HspQ, a bacterial heat shock protein, posed a problem of mixed chemistry: its site combined exposed aromatic and aliphatic side chains, a strand edge open to hydrogen bonding, and charges of both signs. All structures here were modelled, so every effect on binding is a prediction, not a measurement.

Target sequence: MFAPGQLIQHLRFGYRGVIMDVDPTFQLTDEWYEQVARSRPPRDKPWYHVLVHDSDAITYVAERNLASDPSQEPIRHPVLSQFFDEFRDGRYCSSRSIN

Starting minibinder, 94 residues: LNGIEVFFKNRKVELVDGSIFEITEEEVENVVESALRFFKRLYPGVDVSDYSVDLDLKNPELRFDGEDYVPVKAALRNKRTGRIDASFLFEIVR

Backbone model:
């Protein structure tokens, strides 16, 4: 299970990213699930909103497609500073500072 | 799609077996609806009528193996500024 600010890599597409938000269960329609999730990732496990490194994309990804990012390197994303204000010990977080 | 303009940068992608994947109208509708849902969640006060959607099946920043998953990027273009204010990536499997 991953948390906001944690760095991940996508096991299929190979990209790195940072978890922006977590849905405890799948939040799109059954038709969408049938169309885009034919590998049948569990709907009753977490799905993640991810800011993709070196892209402007935000993705919605089932937990089983992600692994922790061993590189611990920062993420470049145009909206990253809207959600996080500090990178520390391989993860993003809010600080007490004004940001 | 309720008055929302949709533009394609790339509608097709070649799969590893040499066949051509082309996104269907039903898939376009589902991608656009999902992108708008996430856009409104990200920015709850946004007026989606100010936006058009660019769709692209070619995403060079991803490792695309041409097999199970075809990535589709939906970019929300602000019609007043011409800027992309958010992009969402979805996956289609057939």
């Amino acid at each position: 299970m991953f948390a906001p600010g944690q760095l991940i890599q996508h096991l299929r597409f190979g990209y790195r990213g940072v978890i922006m938000d977590v849905d405890p269960t799948f939040q799109l329609t059954d038709e969408w699930y049938e169309q885009v999730a034919r590998s049948r990732p569990p709907r009753d496990k977490p799905w993640y909103h991810v800011l993709v490194h070196d892209s402007d994309a935000i993705t919605y990804v089932a937990e089983r497609n992600l692994a922790s990012d061993p590189s611990q390197e920062p993420i470049r994303h145009p909206v990253l500073s809207q959600f996080f204000d500090e990178f520390r010990d391989g993860r993003y977080c809010s600080s007490r500072s004004i940001n | 799609l309720n008055g929302i303009e949709v533009f394609f940068k790339n509608r097709k992608v070649e799969l590893v077996d040499g066949s051509i994947f082309e996104i269907t109208e039903e898939e376009v509708e589902n991608v656009v609806e999902s992108a708008l849902r996430f856009f409104k969640r990200l920015y709850p006060g946004v007026d989606v009528s100010d936006y058009s959607v660019d769709l692209d099946l070619k995403n060079p920043e991803l490792r695309f193996d041409g097999e199970d998953y075809v990535p589709v990027k939906a970019a929300l273009r602000n019609k007043r500024t011409g800027r992309i204010d958010a992009s969402f990536l979805f996956e289609i499997v057939r």

The binder's first helix lay across the target's Leu28, Trp32 and Tyr60, one strand paired with the target's backbone at Ile58, and neighbouring strands covered the target's Phe13. Each step changed the baseline, meaning the best binder so far, and was compared with it.

The first step put glutamate in place of Phe38, aspartate in place of Glu61, leucine in place of Phe90 and serine in place of Glu91. Predicted affinity fell sharply, and no reliable binding arrangement emerged. Phe38 had rested on the target's Leu28, His49 and Tyr60, where a buried charge was probably costly, though the other changes may have contributed.

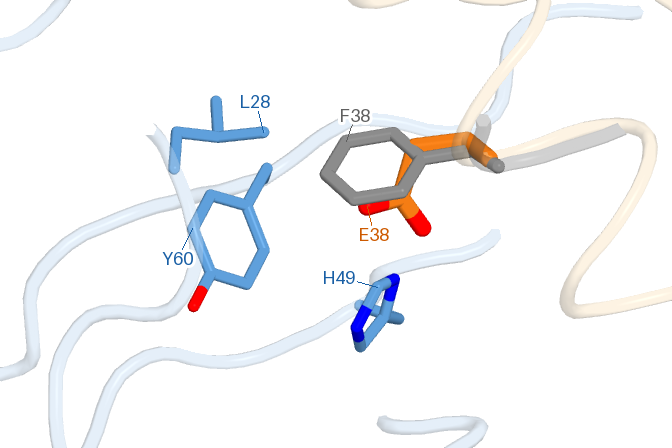
Glutamate (orange) in place of Phe38 (gray), overlaid on the earlier pose, with target Leu28, His49 and Tyr60 (blue). Here and below, any dashes link polar atoms that lie close in one sampled model; a bond that most other predictions lack is treated as absent in the text.

With glutamate in place of Arg63 and asparagine in place of Glu91, the predicted effect was neutral, and the baseline stayed. Position 63 lost its hydrogen bonds to the target's backbone from Leu11 to Phe13, and Asn91 only grazed Phe13. Those contacts were apparently dispensable, or their loss was offset.

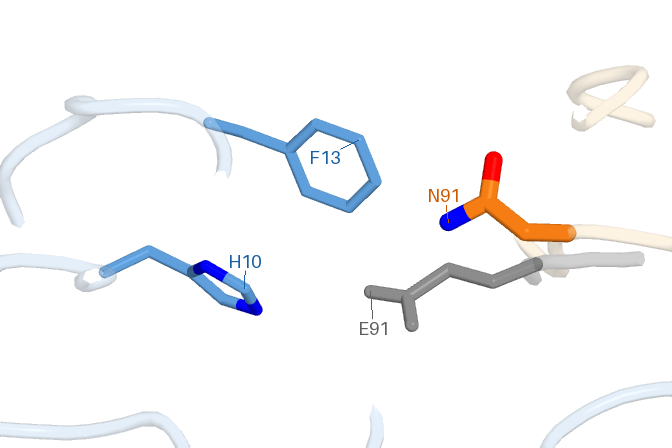
Asparagine in place of Glu91, with target His10 and Phe13.

Next came threonine in place of Phe38 and methionine in place of Leu89. The modelled interface deteriorated greatly. Met89 preserved the strand pairing, whereas the small, polar Thr38 scarcely reached the target's Leu28 and His49 and lost Tyr60, making it the likelier cause.

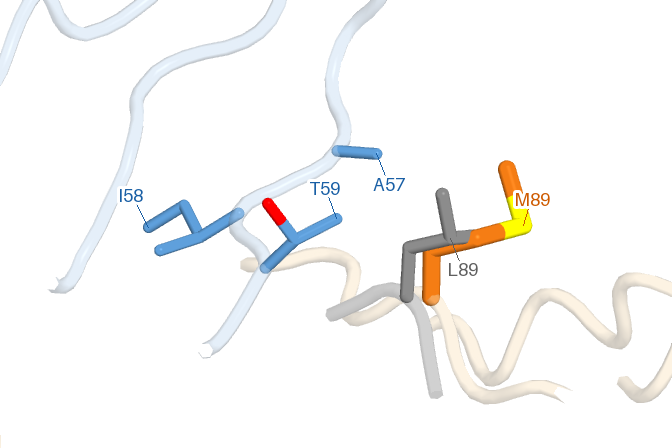
Methionine in place of Leu89, with target Ala57, Ile58 and Thr59.

A design with asparagine in place of Tyr43 and histidine in place of Arg63 was expected to be a much weaker binder. Neither new residue held a stable contact. Since Arg63 had been replaced earlier without net cost, suspicion fell on losing Tyr43 and its hydrogen bond to the target's Gln82.

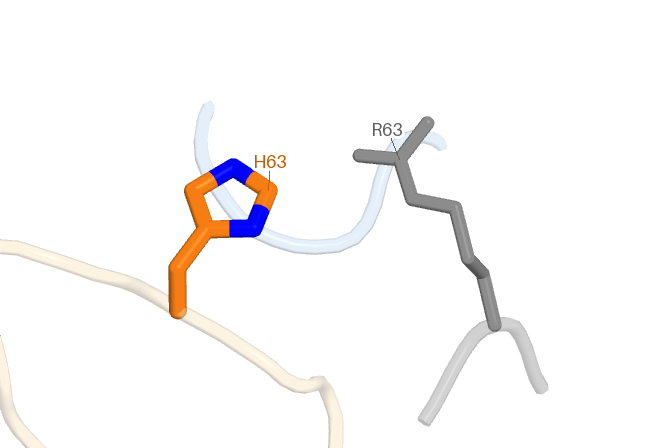
Histidine in place of Arg63, with the earlier binder overlaid on the new pose and no target residue near enough to draw.

With isoleucine in place of Arg37 and leucine in place of Phe38, predicted affinity rose. Ile37 exchanged a hydrogen bond to the backbone of the target's Gln27 for packing against Leu28, while Leu38 still met the target's Leu28 and Tyr60. Two aliphatic side chains plausibly fitted this nonpolar patch more closely. Both entered the baseline.

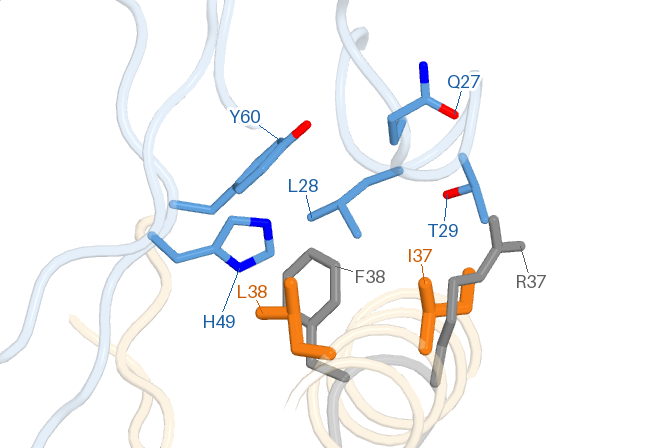
Isoleucine in place of Arg37 and leucine in place of Phe38, with target Gln27, Leu28, Thr29, His49 and Tyr60.

Arginine in place of both Leu38 and Ser87 had a strongly negative predicted effect. The binder could not be placed with confidence. A charge again faced the nonpolar patch, and a long side chain replaced the serine that had hydrogen-bonded to the target's Asp56; either could have been responsible.

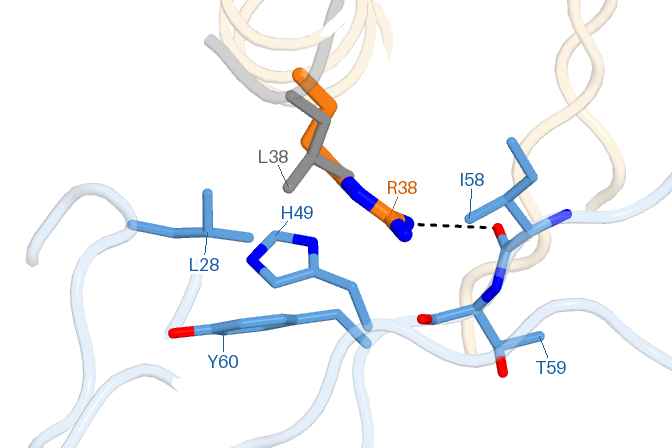
Arginine in place of Leu38, with target Leu28, His49, Ile58, Thr59 and Tyr60.

The following step put asparagine in place of Leu38 and leucine in place of Phe90, and the modelled interface deteriorated. The binder shifted, with Asn38 hydrogen-bonding to the target's Trp32 instead of covering Leu28 and Tyr60. Leu90 still touched that tryptophan. The new polar bond seemed a poor substitute for nonpolar burial.

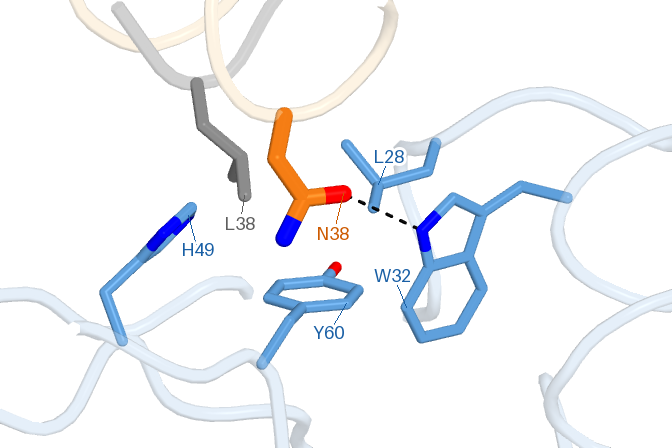
Asparagine in place of Leu38, with target Leu28, Trp32, His49 and Tyr60.

Histidine in place of Phe88, together with glutamate in place of Val93, made predicted affinity fall. Glu93 formed hydrogen bonds with the target's Val36 and Ser39, but the more polar His88 nearly lost the target's Ile58. Bonds near the chain's end may not have repaid looser packing along the paired strand.

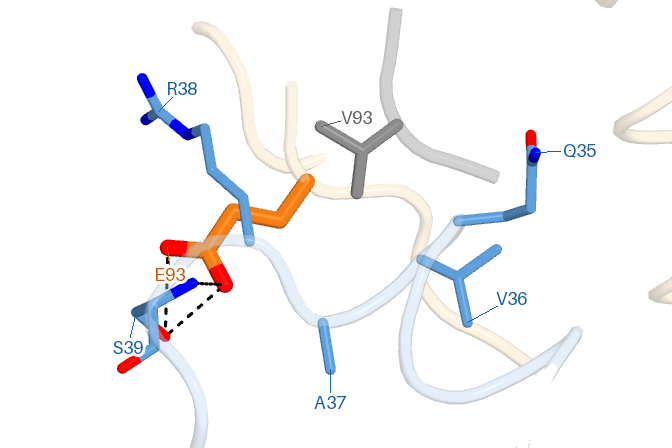
Glutamate in place of Val93, with target Gln35, Val36, Ala37, Arg38 and Ser39.

For aspartate in place of Glu27 and glutamate in place of Asp65, the predicted effect was negative. The shorter Asp27 hardly reached the target's Gln35, and the longer Glu65 lost the salt bridge to the target's Arg12. Both changes conserved charge, which suggested that side-chain length mattered at one position or both.

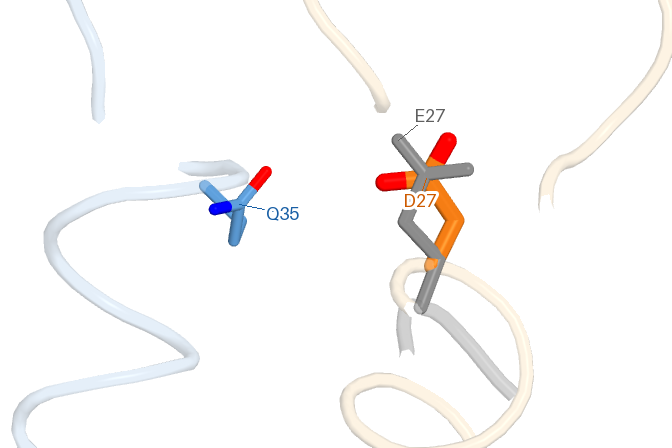
Aspartate in place of Glu27, with target Gln35.

Another step combined serine in place of Asn30, phenylalanine in place of Leu38, alanine in place of Phe64 and glutamate in place of Asp65. Predicted affinity fell. Phe38 regained the target's His49, but positions 64 and 65 both let go of the target's Arg12, and Ser30 only brushed its Glu31 and Gln35. These losses left the effect of restoring phenylalanine unclear.

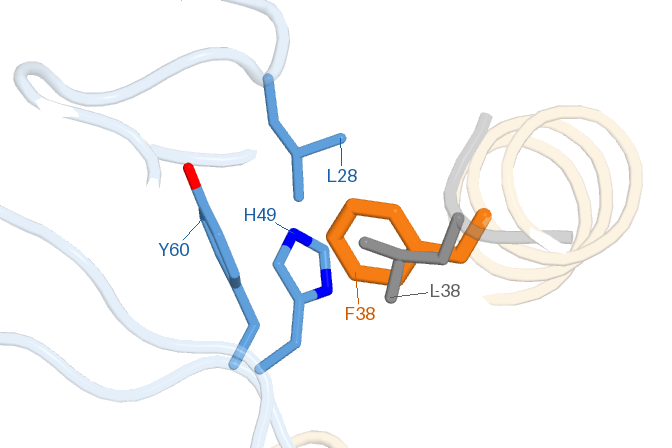
Phenylalanine in place of Leu38, with target Leu28, His49 and Tyr60.

Arginine in place of Asn30, serine in place of Ala35, methionine in place of Leu42 and isoleucine in place of Leu89 left predicted affinity about level. Arg30 added the target's Trp32 and Met42 its Val79, while Ile89 kept the strand pairing and Ser35 made no lasting contact. Packing lost elsewhere may have balanced the gains. None was carried forward.

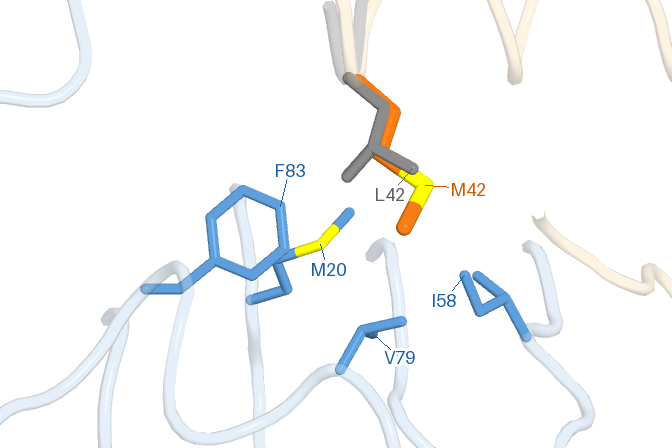
Methionine in place of Leu42, with target Met20, Ile58, Val79 and Phe83.

With aspartate in place of both Glu27 and Glu67, proline in place of Arg41 and tyrosine in place of Phe88, the design was expected to be a weaker binder. Pro41 gave up salt bridges to the target's Asp21 and Asp23 and may have strained the helix. Both new aspartates also fell short of their former partners, while Tyr88 stayed against the target's Ile58.

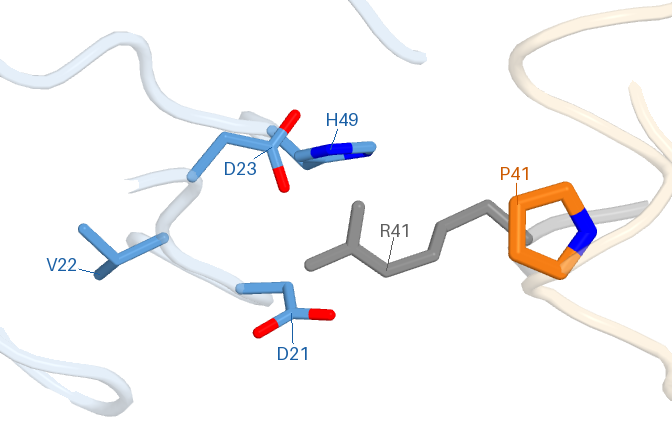
Proline in place of Arg41, with target Asp21, Val22, Asp23 and His49.

Then came arginine in place of Glu67 and asparagine in place of Glu91. The modelled interface improved, and both joined the baseline. The local contacts did not explain this: Asn91 stayed on the target's Phe13, and Arg67 replaced a salt bridge to the target's Arg38 with a pairing of like charges. New packing elsewhere, including Tyr43 against the target's Phe83, may have helped.

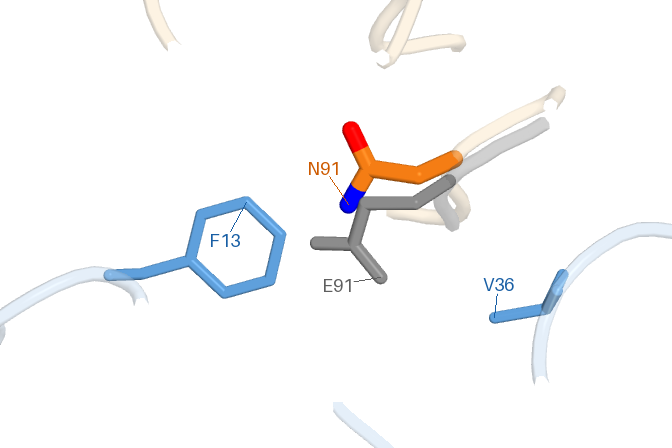
Asparagine in place of Glu91, with target Phe13 and Val36.

After alanine went in place of Asn30 and proline in place of Arg94, predicted affinity fell steeply. Ala30 could not keep asparagine's hydrogen bonds to the target's Thr29, Gln35 and the backbone of Trp32. Position 94 only skimmed the target before and after, although proline could have acted by constraining the backbone.

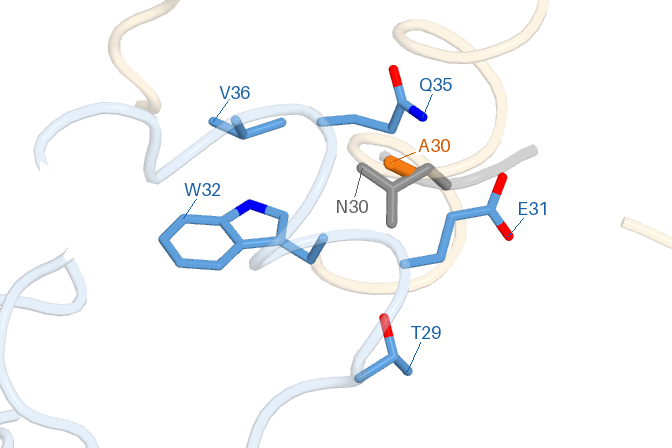
Alanine in place of Asn30, with target Thr29, Glu31, Trp32, Gln35 and Val36.

The next step put glutamine in place of Leu42, glycine in place of Phe64, glutamate in place of Arg67 and phenylalanine in place of Tyr69. The predicted effect was strongly negative. Gln42 hydrogen-bonded to the target's His49 but left Ile58, and Gly64 lost the target's Arg12, which Glu67 now bridged. Reduced nonpolar packing and a more flexible strand were plausible costs.

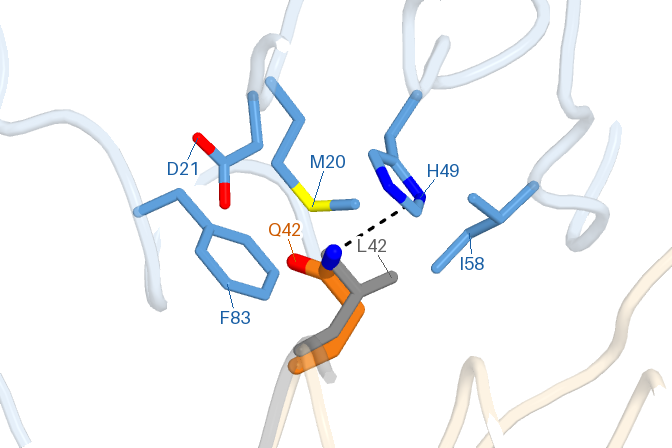
Glutamine in place of Leu42, with target Met20, Asp21, His49, Ile58 and Phe83.

With phenylalanine in place of Leu62, tyrosine in place of Lys73, isoleucine in place of Ala86 and leucine in place of Arg94, the modelled interface deteriorated severely. Phe62 remained on the target's Phe13 and Ile86 gained its Ile58, but Tyr73 traded a salt bridge with the target's Asp56 for contact with Ala57. The lost charge pair, or crowding by larger side chains, may have outweighed the added packing.

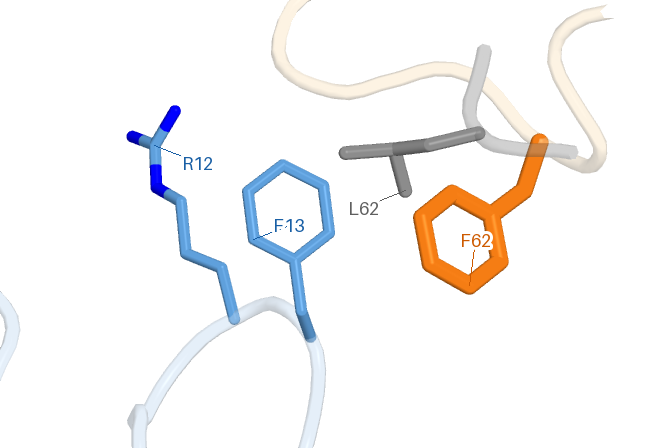
Phenylalanine in place of Leu62, with target Arg12 and Phe13.

Proline in place of Val16, alanine in place of Asn30, glycine in place of Ser34 and methionine in place of Leu42 had a positive predicted effect, and all were kept. Met42 spanned the target's Met20, Ile58 and Phe83, Gly34 made only light contact, and Pro16 had no steady partner. Ala30 had earlier accompanied a large loss and Met42 a neutral result, so context seemed to matter. Perhaps the smaller residues together let the helix settle differently.

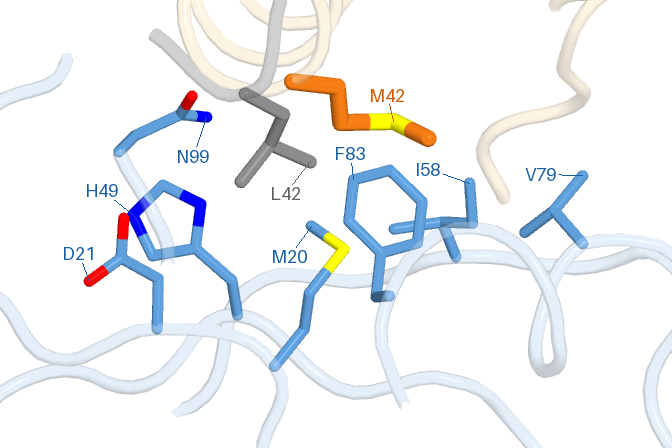
Methionine in place of Leu42, with target Met20, Asp21, His49, Ile58, Val79, Phe83 and Asn99.

This design was the best overall. Its interface was modelled with confidence, and it was expected to be a far stronger binder than the starting design.

Final sequence: LNGIEVFFKNRKVELPDGSIFEITEEEVEAVVEGALILFKRMYPGVDVSDYSVDLDLKNPELRFDGRDYVPVKAALRNKRTGRIDASFLFNIVR

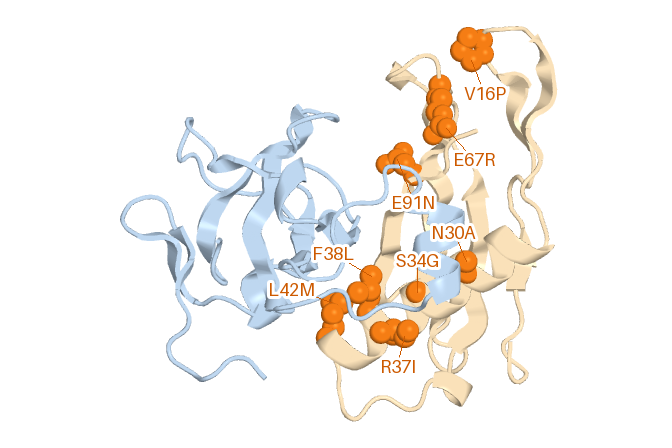
The final complex, with the target pale blue, the binder pale orange and side chains that differ from the start as orange spheres.

The predictions favored a binder helix with nonpolar side chains at positions 37 and 38, over the target's Leu28 and Tyr60, and methionine or leucine at 42, against its Met20 and Ile58. Beside these, the better designs kept Arg41 for the target's Asp21 and Asp23, and Tyr43 for its Gln82. In the sheet, they kept backbone pairing from 87 and 89 to the target's Ile58, aromatic rings at 88 and 90, and nonpolar cover of its Phe13 from 62, 64 and 69. Asp65 and Lys73 supplied opposite charges for the target's Arg12 and Asp56.

Because every step combined changes, these preferences remained inferences. The most consistent was against polar or charged residues at binder position 38. More tentatively, the predictions disfavored glutamine at 42, proline at 41, glutamate at 65, aspartate at 27, and new hydrogen bonds obtained at the expense of nonpolar packing.